The starting design is a nanobody modelled against a helical face of a HEAT repeat domain-containing protein from Micromonospora, with CDR1, CDR2 and CDR3 all touching it.

Target sequence: MDEAVRGLTSPHVVIRSHATCVLGDRRLGATVAWRVLPLLGQAVERDEDGTVRRLAILSLLSWQKDSRRYATVVRGALNDPAREVRETAAYWLREQDTDPPA

Starting design: DVQLVESGGGLVQPGGSLRLSCAASGRPIGIYDMGWFRQAPGKAREFVVAISRSGTTYDAVSLEGRFTISRDNAKNTVYLQINSLRPEDTAVYYCASLLGLFEDPSYAELFAQYWGQGTLVTVSS

Modelled complex:
Amino acid sequence: MDEAVRGLTSPHVVIRSHATCVLGDRRLGATVAWRVLPLLGQAVERDEDGTVRRLAILSLLSWQKDSRRYATVVRGALNDPAREVRETAAYWLREQDTDPPA
Amino acid sequence: DVQLVESGGGLVQPGGSLRLSCAASGRPIGIYDMGWFRQAPGKAREFVVAISRSGTTYDAVSLEGRFTISRDNAKNTVYLQINSLRPEDTAVYYCASLLGLFEDPSYAELFAQYWGQGTLVTVSS
Repeated sequence: MDEAVRGLTSPHVVIRSHATCVLGDRRLGATVAWRVLPLLGQAVERDEDGTVRRLAILSLLSWQKDSRRYATVVRGALNDPAREVRETAAYWLREQDTDPPA
Repeated sequence: DVQLVESGGGLVQPGGSLRLSCAASGRPIGIYDMGWFRQAPGKAREFVVAISRSGTTYDAVSLEGRFTISRDNAKNTVYLQINSLRPEDTAVYYCASLLGLFEDPSYAELFAQYWGQGTLVTVSS
């Protein structure tokens, strides 16, 4: 995990992308969600590359209900300049609307 | 979560053809890039082919275009057409959902999120 967190600031898109995917792995465990989810939210809002922004949304999706509080961040991504980011954001939001209540 | 189930493997003769299927459930595959990998006995798993969300395909250069991937998002299914089969194609073939594809397809396995159980293809000598 610590190496993935360091990878989020790499100058190389492929390294940031891989770091983002590692942080979407639920095998990290729910106890680290408090650290991981803000980093994914930041990637959605701030990463300069649309691939990383899209992957951050998919990684949030992998955290399921734990990521619900990031709906405002993902809704902002509906206006992202990259089509792939907009499409992924729309899918994420539809999943929140169709999930049965807990 | 996405469940992936491969089918269509079996015993074939050299020079033959085979079509593998990968049925997905849990989520629509339209949000994923999709790929096929294989693992021969005693070898590391290797990339075969992938297809992006937009339908762009990427293959391993060493396979000489003999492997063709396609997707049917309405059926939530991915296919692998294997032509001109050789004994060295004997392997367990795995379908995977990919979080992304990059210009160098050798990164594809690093981005694989969900894997099928595999289907065995045996090419008799």

Residues are numbered sequentially along each chain, not by an antibody scheme. In the binder's CDR3, Leu99, Phe102, Tyr107 and Phe111 cover a patch that includes target Val14, Ser17, His18, Cys21 and Leu58, while binder Gln113 hydrogen-bonds to target Ser62. CDR1 lies against target Leu61 and Tyr91, and Arg53 of CDR2 sits by target Arg54 and Glu84. All structures and outcomes here are computed, not measured in an experiment.

Trial 1. What does p.Phe111Tyr, in CDR3, do to the starting design?

Prediction: Computed binding goes down sharply. Binder Phe111 rests against target Val14, Ser17, His18 and Cys21, and with tyrosine the model finds no reliable placement for the nanobody. The added hydroxyl may be hard to accommodate in this patch. The starting design remains the incumbent, the best design so far, on which each trial builds.

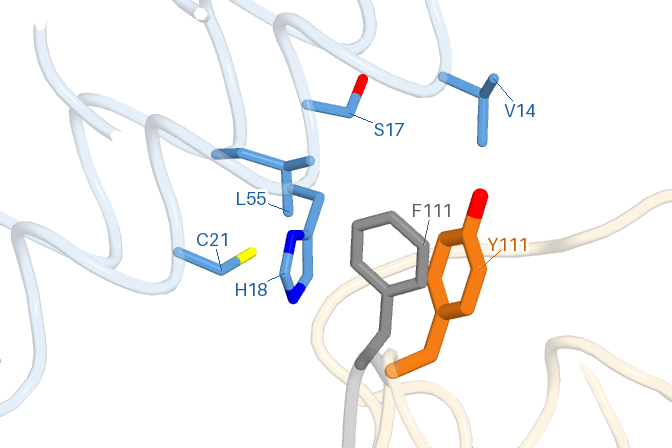
The p.Phe111Tyr variant is laid onto the earlier pose, with the old side chain gray, the new one orange, and target Val14, Ser17, His18, Cys21 and Leu55 blue. Here and below, any dashes link polar atoms that lie close in one sampled model; the description keeps to bonds found in a majority of the models.

Trial 2. How does p.Leu99Arg, which adds a charge to CDR3, fare?

Prediction: The variant is far less likely to bind, by the model. Binder Leu99 lies against target Cys21 and Leu58 and has a backbone hydrogen bond with target Arg54. Arginine yields no dependable complex, so there are no new contacts to explain the loss.

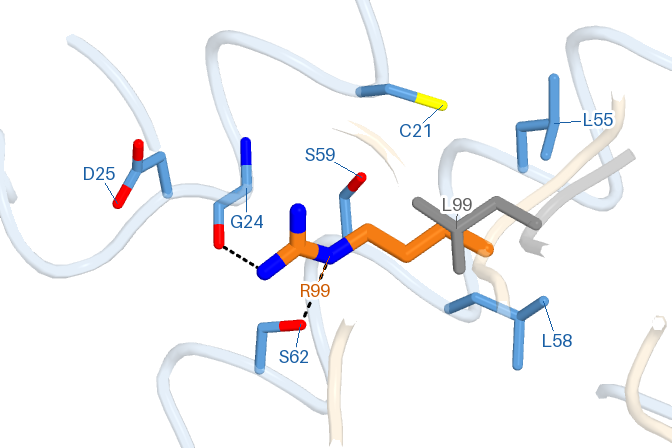
The p.Leu99Arg site is shown with target Cys21, Gly24, Asp25 and Leu58.

Trial 3. What follows from p.Arg53Tyr in CDR2?

Prediction: It is predicted to boost binding greatly. Binder Arg53 forms a salt bridge with target Glu84 but also presses against the like-charged target Arg54. Tyrosine packs against both and hydrogen-bonds to target Glu87, so relief of repulsion plausibly outweighs the lost salt bridge. Elsewhere, binder Arg27 gains a salt bridge to target Glu95 and binder Asp1 a hydrogen bond to target Gln64, while binder Leu99 loses its backbone bond. Tyr53 is carried forward.

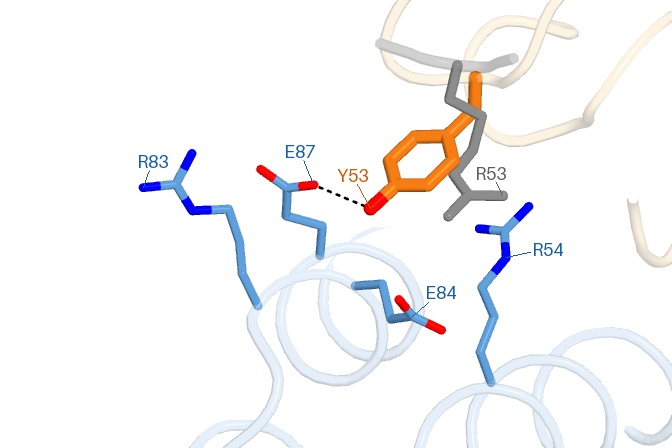
Target Arg54, Arg83, Glu84 and Glu87 appear around p.Arg53Tyr.

Trial 4. What happens when p.Tyr32Trp enlarges an aromatic side chain in CDR1?

Prediction: The mutation is predicted to impair binding severely. Binder Tyr32 leans on target Leu58, whereas the tryptophan variant cannot be placed with confidence. The larger ring may not fit the interface as currently arranged.

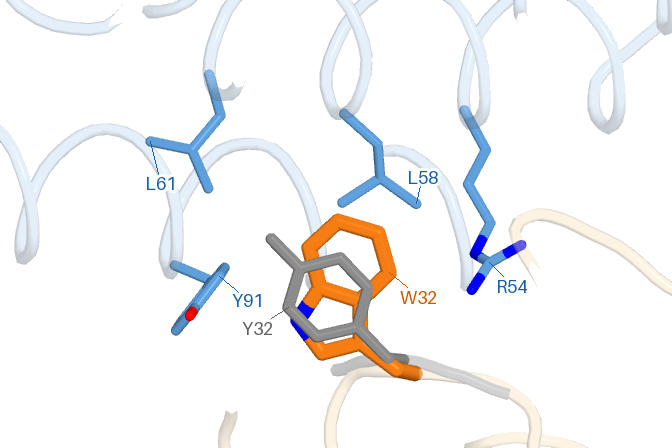
The p.Tyr32Trp site is drawn beside target Arg54, Leu58, Leu61 and Tyr91.

Trial 5. How do p.Leu110Phe and p.Phe111Tyr act together in CDR3?

Prediction: Computed binding falls a long way. In the incumbent, binder Leu110 only grazes target His18 and Cys21, while binder Phe111 sits against these and target Ser17 and Leu55. No trustworthy pose emerges for the pair. Tyr111 was already harmful alone, so the effect of Phe110 is unknown.

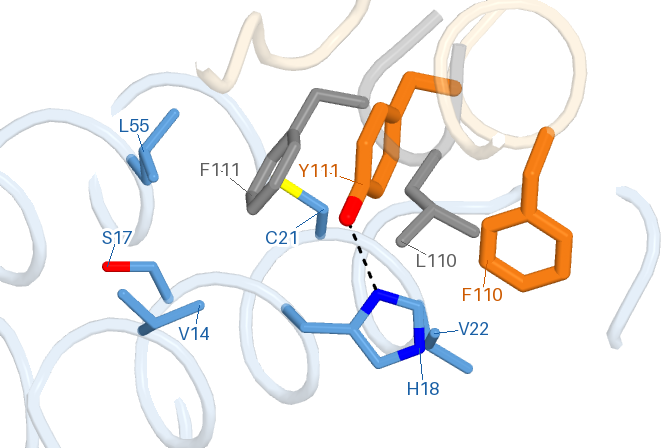
Both p.Leu110Phe and p.Phe111Tyr are shown near target Ser17, His18, Cys21 and Val22.

Trial 6. What comes of combining the CDR3 mutations p.Leu99Arg and p.Phe111Tyr?

Prediction: The pair is predicted to diminish binding greatly. Binder Arg99 trades leucine's packing against target Cys21 and Leu58 for a hydrogen bond to the Cys21 backbone and contact with target Gly24. Binder Tyr111 hydrogen-bonds to target His18 but leaves target Ser17 and Leu55. The nanobody shifts and loses contacts with target Leu61, Gln64 and Thr88, and the new hydrogen bonds apparently do not compensate.

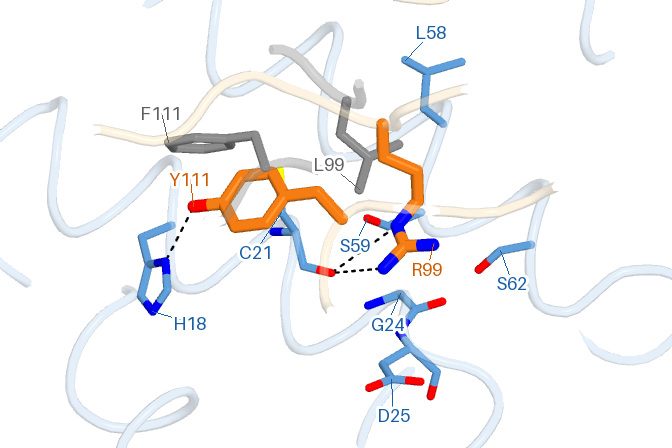
Target His18, Cys21, Gly24 and Leu58 are drawn with p.Leu99Arg and p.Phe111Tyr.

Trial 7. What comes of combining p.Tyr32Trp in CDR1 with p.Leu99Arg in CDR3?

Prediction: The pair is predicted to improve binding greatly. Where binder Tyr32 met target Leu58, Trp32 spreads across target Leu58, Leu61 and Tyr91 and hydrogen-bonds to Tyr91. Binder Arg99 keeps leucine's contact with target Leu58, reaches target Gly24 and hydrogen-bonds to the backbone of target Cys21. The nanobody repositions, moving its Arg27 from target Leu61 to Tyr91 and its Asp1 from target Gln64 to Glu95.

Each mutation was strongly unfavorable alone, although Arg99 alone was tried before Tyr53 arrived. This suggests that they support a shifted pose together, and neither earns the credit separately. Both join Tyr53 in the incumbent.

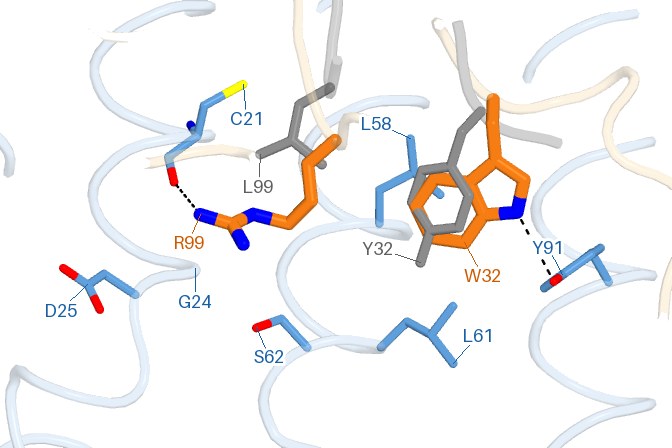
Target Cys21, Gly24, Leu58, Leu61 and Tyr91 are drawn with p.Tyr32Trp and p.Leu99Arg.

Trial 8. What is the effect of p.Phe111Leu in CDR3?

Prediction: Computed binding goes down. Binder Phe111 now touches target His18, Cys21 and Val22, and leucine retains just Cys21. Together with the tyrosine results, this points to a preference for a large ring without a polar tip.

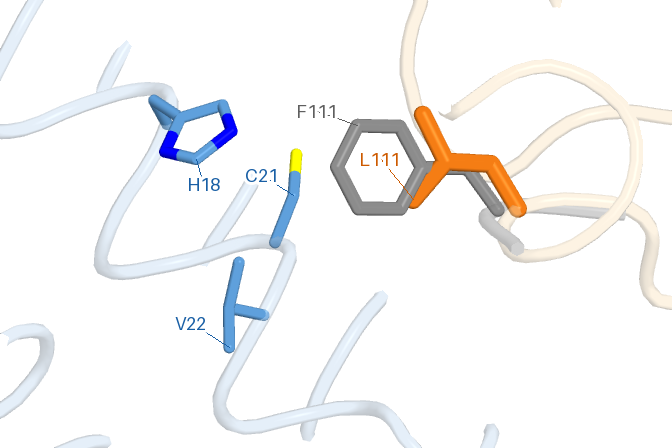
The p.Phe111Leu site appears with target His18, Cys21 and Val22.

Trial 9. How does the design respond to p.Arg99Met in CDR3?

Prediction: By the model, it is much less likely to bind. Methionine touches target Cys21 but cannot donate arginine's hydrogen bond to that backbone, and it loses target Gly24 and Leu58. The pose moves, bringing binder Tyr53 to target Glu87 but parting binder Arg27 from target Tyr91. Arginine's reach and polar tip may anchor the arrangement it shares with Trp32.

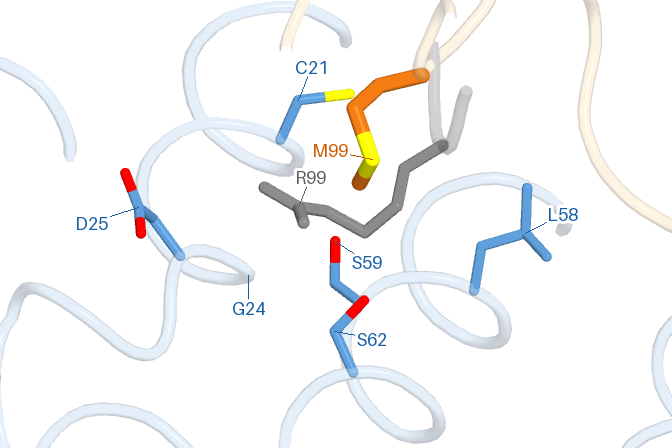
The p.Arg99Met site is shown among target Cys21, Gly24, Asp25 and Leu58.

Trial 10. What does p.Phe102Met, in CDR3, change?

Prediction: It is predicted to diminish binding. Binder Phe102 covers target Ser17, His18 and Cys21, and methionine loses Cys21. A flexible chain probably covers this helix surface less fully than a flat ring.

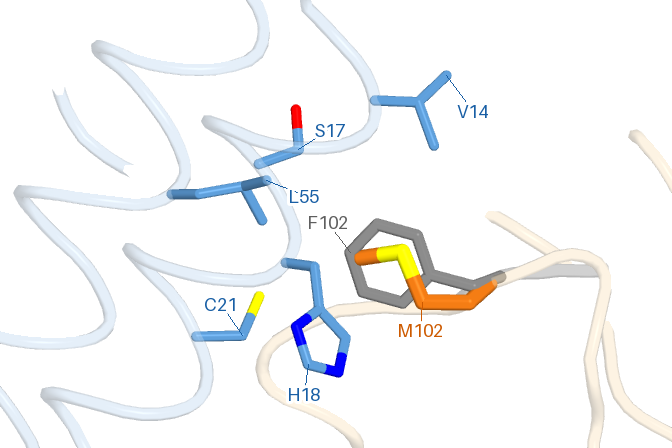
Target Ser17, His18 and Cys21 are shown beside p.Phe102Met.

Trial 11. How do p.Arg27Lys in CDR1 and p.Phe102Val in CDR3 fare together?

Prediction: Computed binding drops steeply. Binder Arg27 lies along target Tyr91, Arg94 and Glu95, with a salt bridge to Glu95 and a hydrogen bond to target Thr98. Lysine still touches Tyr91 and Glu95 but makes neither polar link, despite its charge. Binder Val102 keeps target His18 and loses Ser17 and Cys21. Either shortening could contribute.

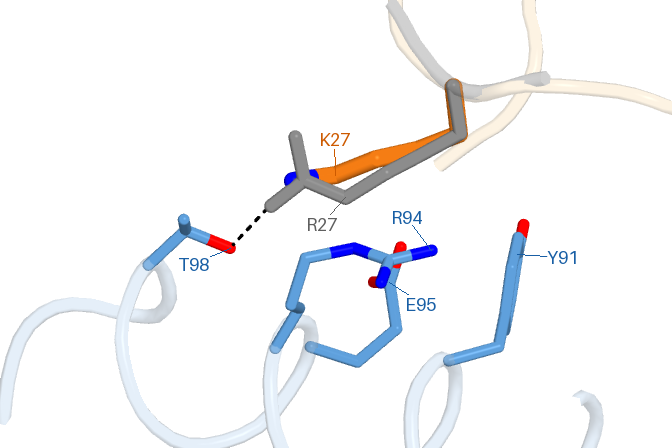
The p.Arg27Lys site is drawn with target Tyr91, Arg94, Glu95 and Thr98.

Trial 12. What results from p.Tyr107Phe with p.Leu110Met, both in CDR3?

Prediction: Computed binding is essentially unchanged. Either ring at binder position 107 rests on target His18, suggesting that the hydroxyl is dispensable. Binder Leu110 contacts target Asp25, while methionine merely brushes target Asp25 and target Arg27. The incumbent stays, without these mutations.

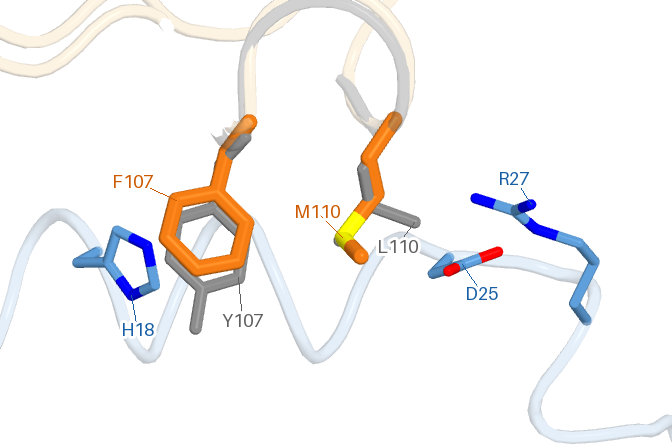
Target His18, Asp25 and Arg27 appear with p.Tyr107Phe and p.Leu110Met.

Trial 13. What happens with p.Trp32Tyr in CDR1 plus p.Arg99Phe in CDR3?

Prediction: They are predicted to impair binding heavily. Binder Tyr32 only skims target Leu58, Leu61 and Tyr91, which tryptophan covered, and lacks the hydrogen bond to Tyr91. Binder Phe99 nestles against target Cys21, Leu55, Leu58 and Ser59 but cannot bond to the Cys21 backbone. The pose shifts, and the new packing seems a poor substitute for the Trp32 and Arg99 pairing.

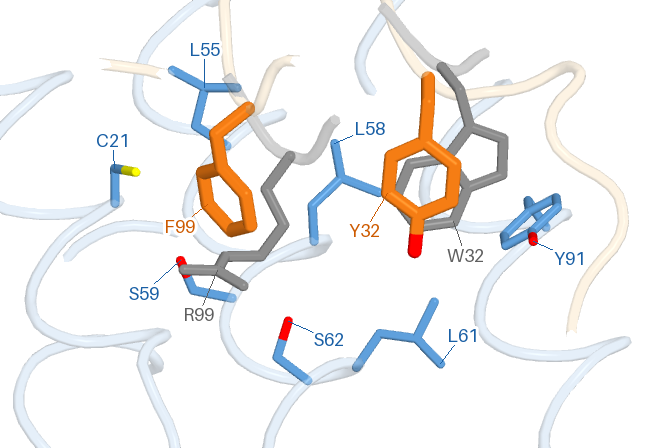
Both p.Trp32Tyr and p.Arg99Phe are shown with target Cys21, Leu55, Leu58, Leu61 and Tyr91.

Trial 14. What is the effect of p.Gly100Pro in CDR3?

Prediction: The variant is far less likely to bind, by the model. Binder Gly100 lightly touches target Cys21 and Leu55, and proline leaves no reliable pose. Such faint contacts do not explain the loss, though proline may forbid a loop shape that glycine allows.

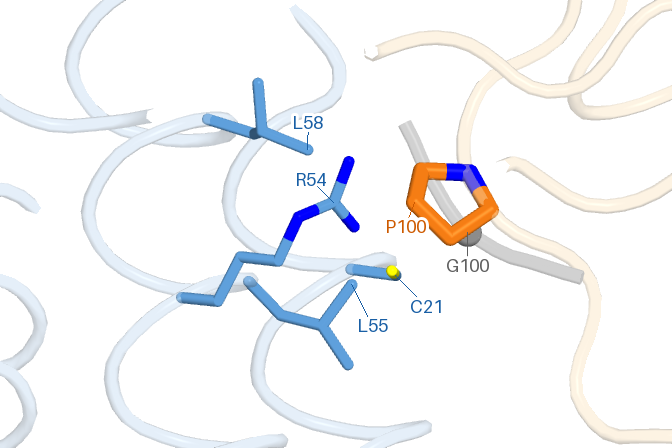
Target Cys21, Arg54, Leu55 and Leu58 are drawn around p.Gly100Pro.

Trial 15. How do p.Asp33Glu in CDR1 and p.Phe102Leu in CDR3 play out?

Prediction: Computed binding goes down drastically. In the incumbent, binder Asp33 forms a salt bridge with target Arg54, and binder Phe102 covers target Ser17, His18 and Cys21. The variant has no convincing placement. A longer acid might misalign the bridge and leucine might cover less surface, but the effects cannot be separated.

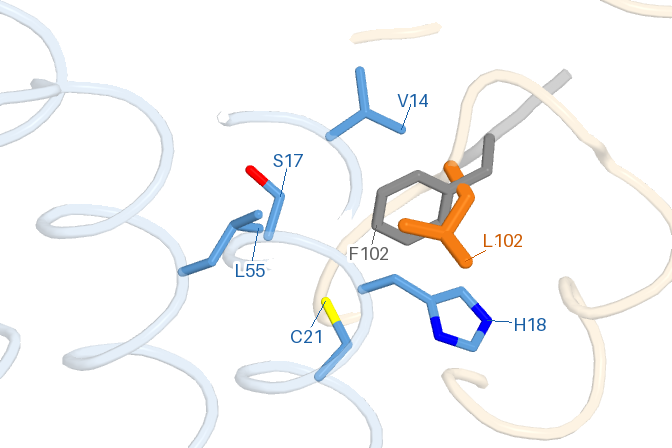
The variant carrying p.Phe102Leu is laid onto the earlier pose near target Ser17, His18 and Cys21.

Trial 16. What does p.Tyr53Arg, restoring the original CDR2 residue, do now?

Prediction: It is predicted to diminish binding severely. Binder Tyr53 lies against target Arg54 and Glu84, and with arginine the model cannot settle on a complex. This fits the earlier inference that a positive charge here is repelled by target Arg54.

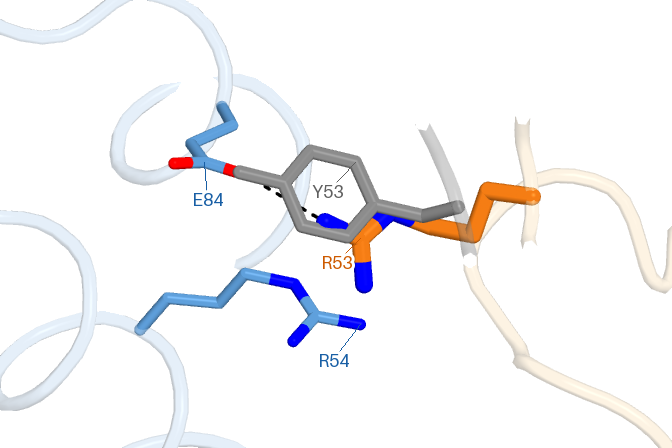
The p.Tyr53Arg site is shown with target Arg54 and Glu84.

Trial 17. What follows from p.Ile31Pro in CDR1 with p.Gln113Asn in CDR3?

Prediction: The model makes this variant much less likely to bind. Binder Pro31 keeps isoleucine's backbone hydrogen bond with target Arg54 and its contact with target Tyr91, but loses target Glu87. Binder Asn113 hydrogen-bonds to target Ser62, which glutamine packed against. These modest changes do not readily explain so large a loss.

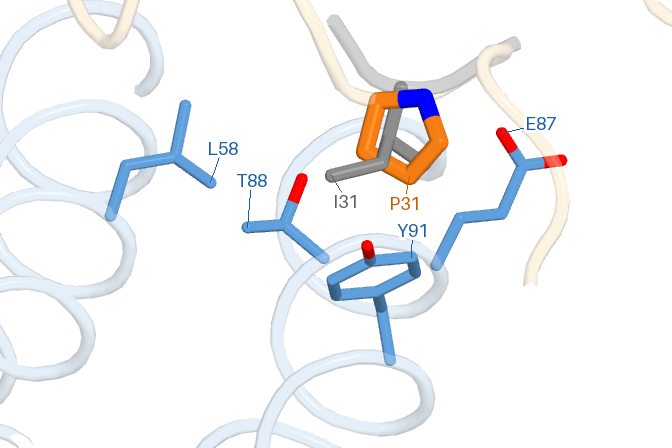
Target Leu58, Glu87, Thr88 and Tyr91 appear around p.Ile31Pro.

Trial 18. How does the design respond to p.Arg27Tyr in CDR1 and p.Tyr53Phe in CDR2?

Prediction: Computed binding falls sharply. Binder Tyr27 keeps target Tyr91 but gives up arginine's links to target Arg94, Glu95 and Thr98. Binder Asp1 and Trp32 also lose their hydrogen bonds to the target. Binder Phe53 meets target Arg54 and Glu84 as tyrosine did, so position 27 is the likelier cause, although it is not isolated.

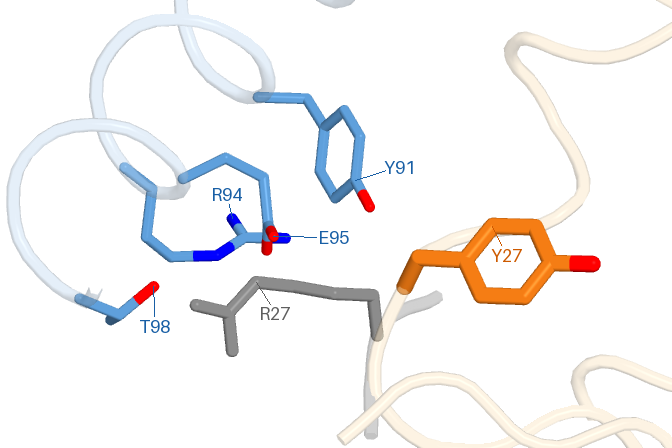
The p.Arg27Tyr site is shown beside target Tyr91, Arg94, Glu95 and Thr98.

The best design overall is that of trial 7, carrying p.Tyr32Trp, p.Arg53Tyr and p.Leu99Arg. Its interface is confidently modelled, and it is predicted to bind far better than the start.

Final design: DVQLVESGGGLVQPGGSLRLSCAASGRPIGIWDMGWFRQAPGKAREFVVAISYSGTTYDAVSLEGRFTISRDNAKNTVYLQINSLRPEDTAVYYCASLRGLFEDPSYAELFAQYWGQGTLVTVSS

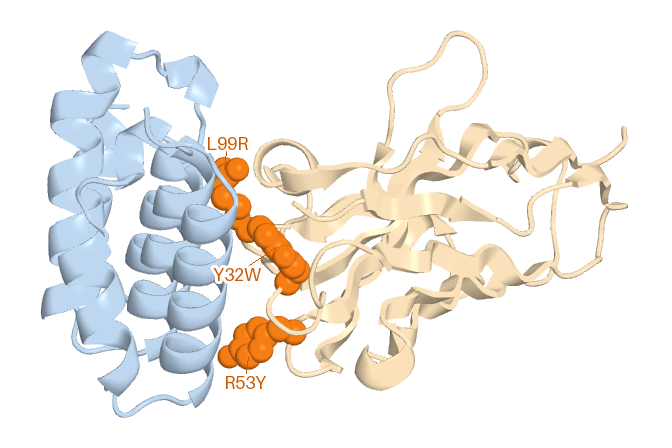
The whole final complex shows the target in pale blue and the binder in pale orange, with side chains that differ from the start as orange spheres.

Against this target, the predictions favor binder Trp32 and Arg99 as a pair: a broad ring over target Leu58, Leu61 and Tyr91, and a long hydrogen-bond donor reaching the backbone of target Cys21. They favor an uncharged aromatic, tyrosine, at binder position 53 beside target Arg54, and phenylalanines at binder positions 102 and 111 over target His18 and Cys21. On the weaker evidence of combined mutations, they also favor keeping binder Arg27 for target Glu95 and Thr98, binder Asp33 for target Arg54, and binder Ile31 for target Glu87 and Tyr91.

Binder positions 107 and 110 appear to tolerate conservative changes. The predictions disfavor arginine at 53, proline at 100, tyrosine at 111, nonaromatic replacements at 102 or 111, and either Trp32 or Arg99 without the other.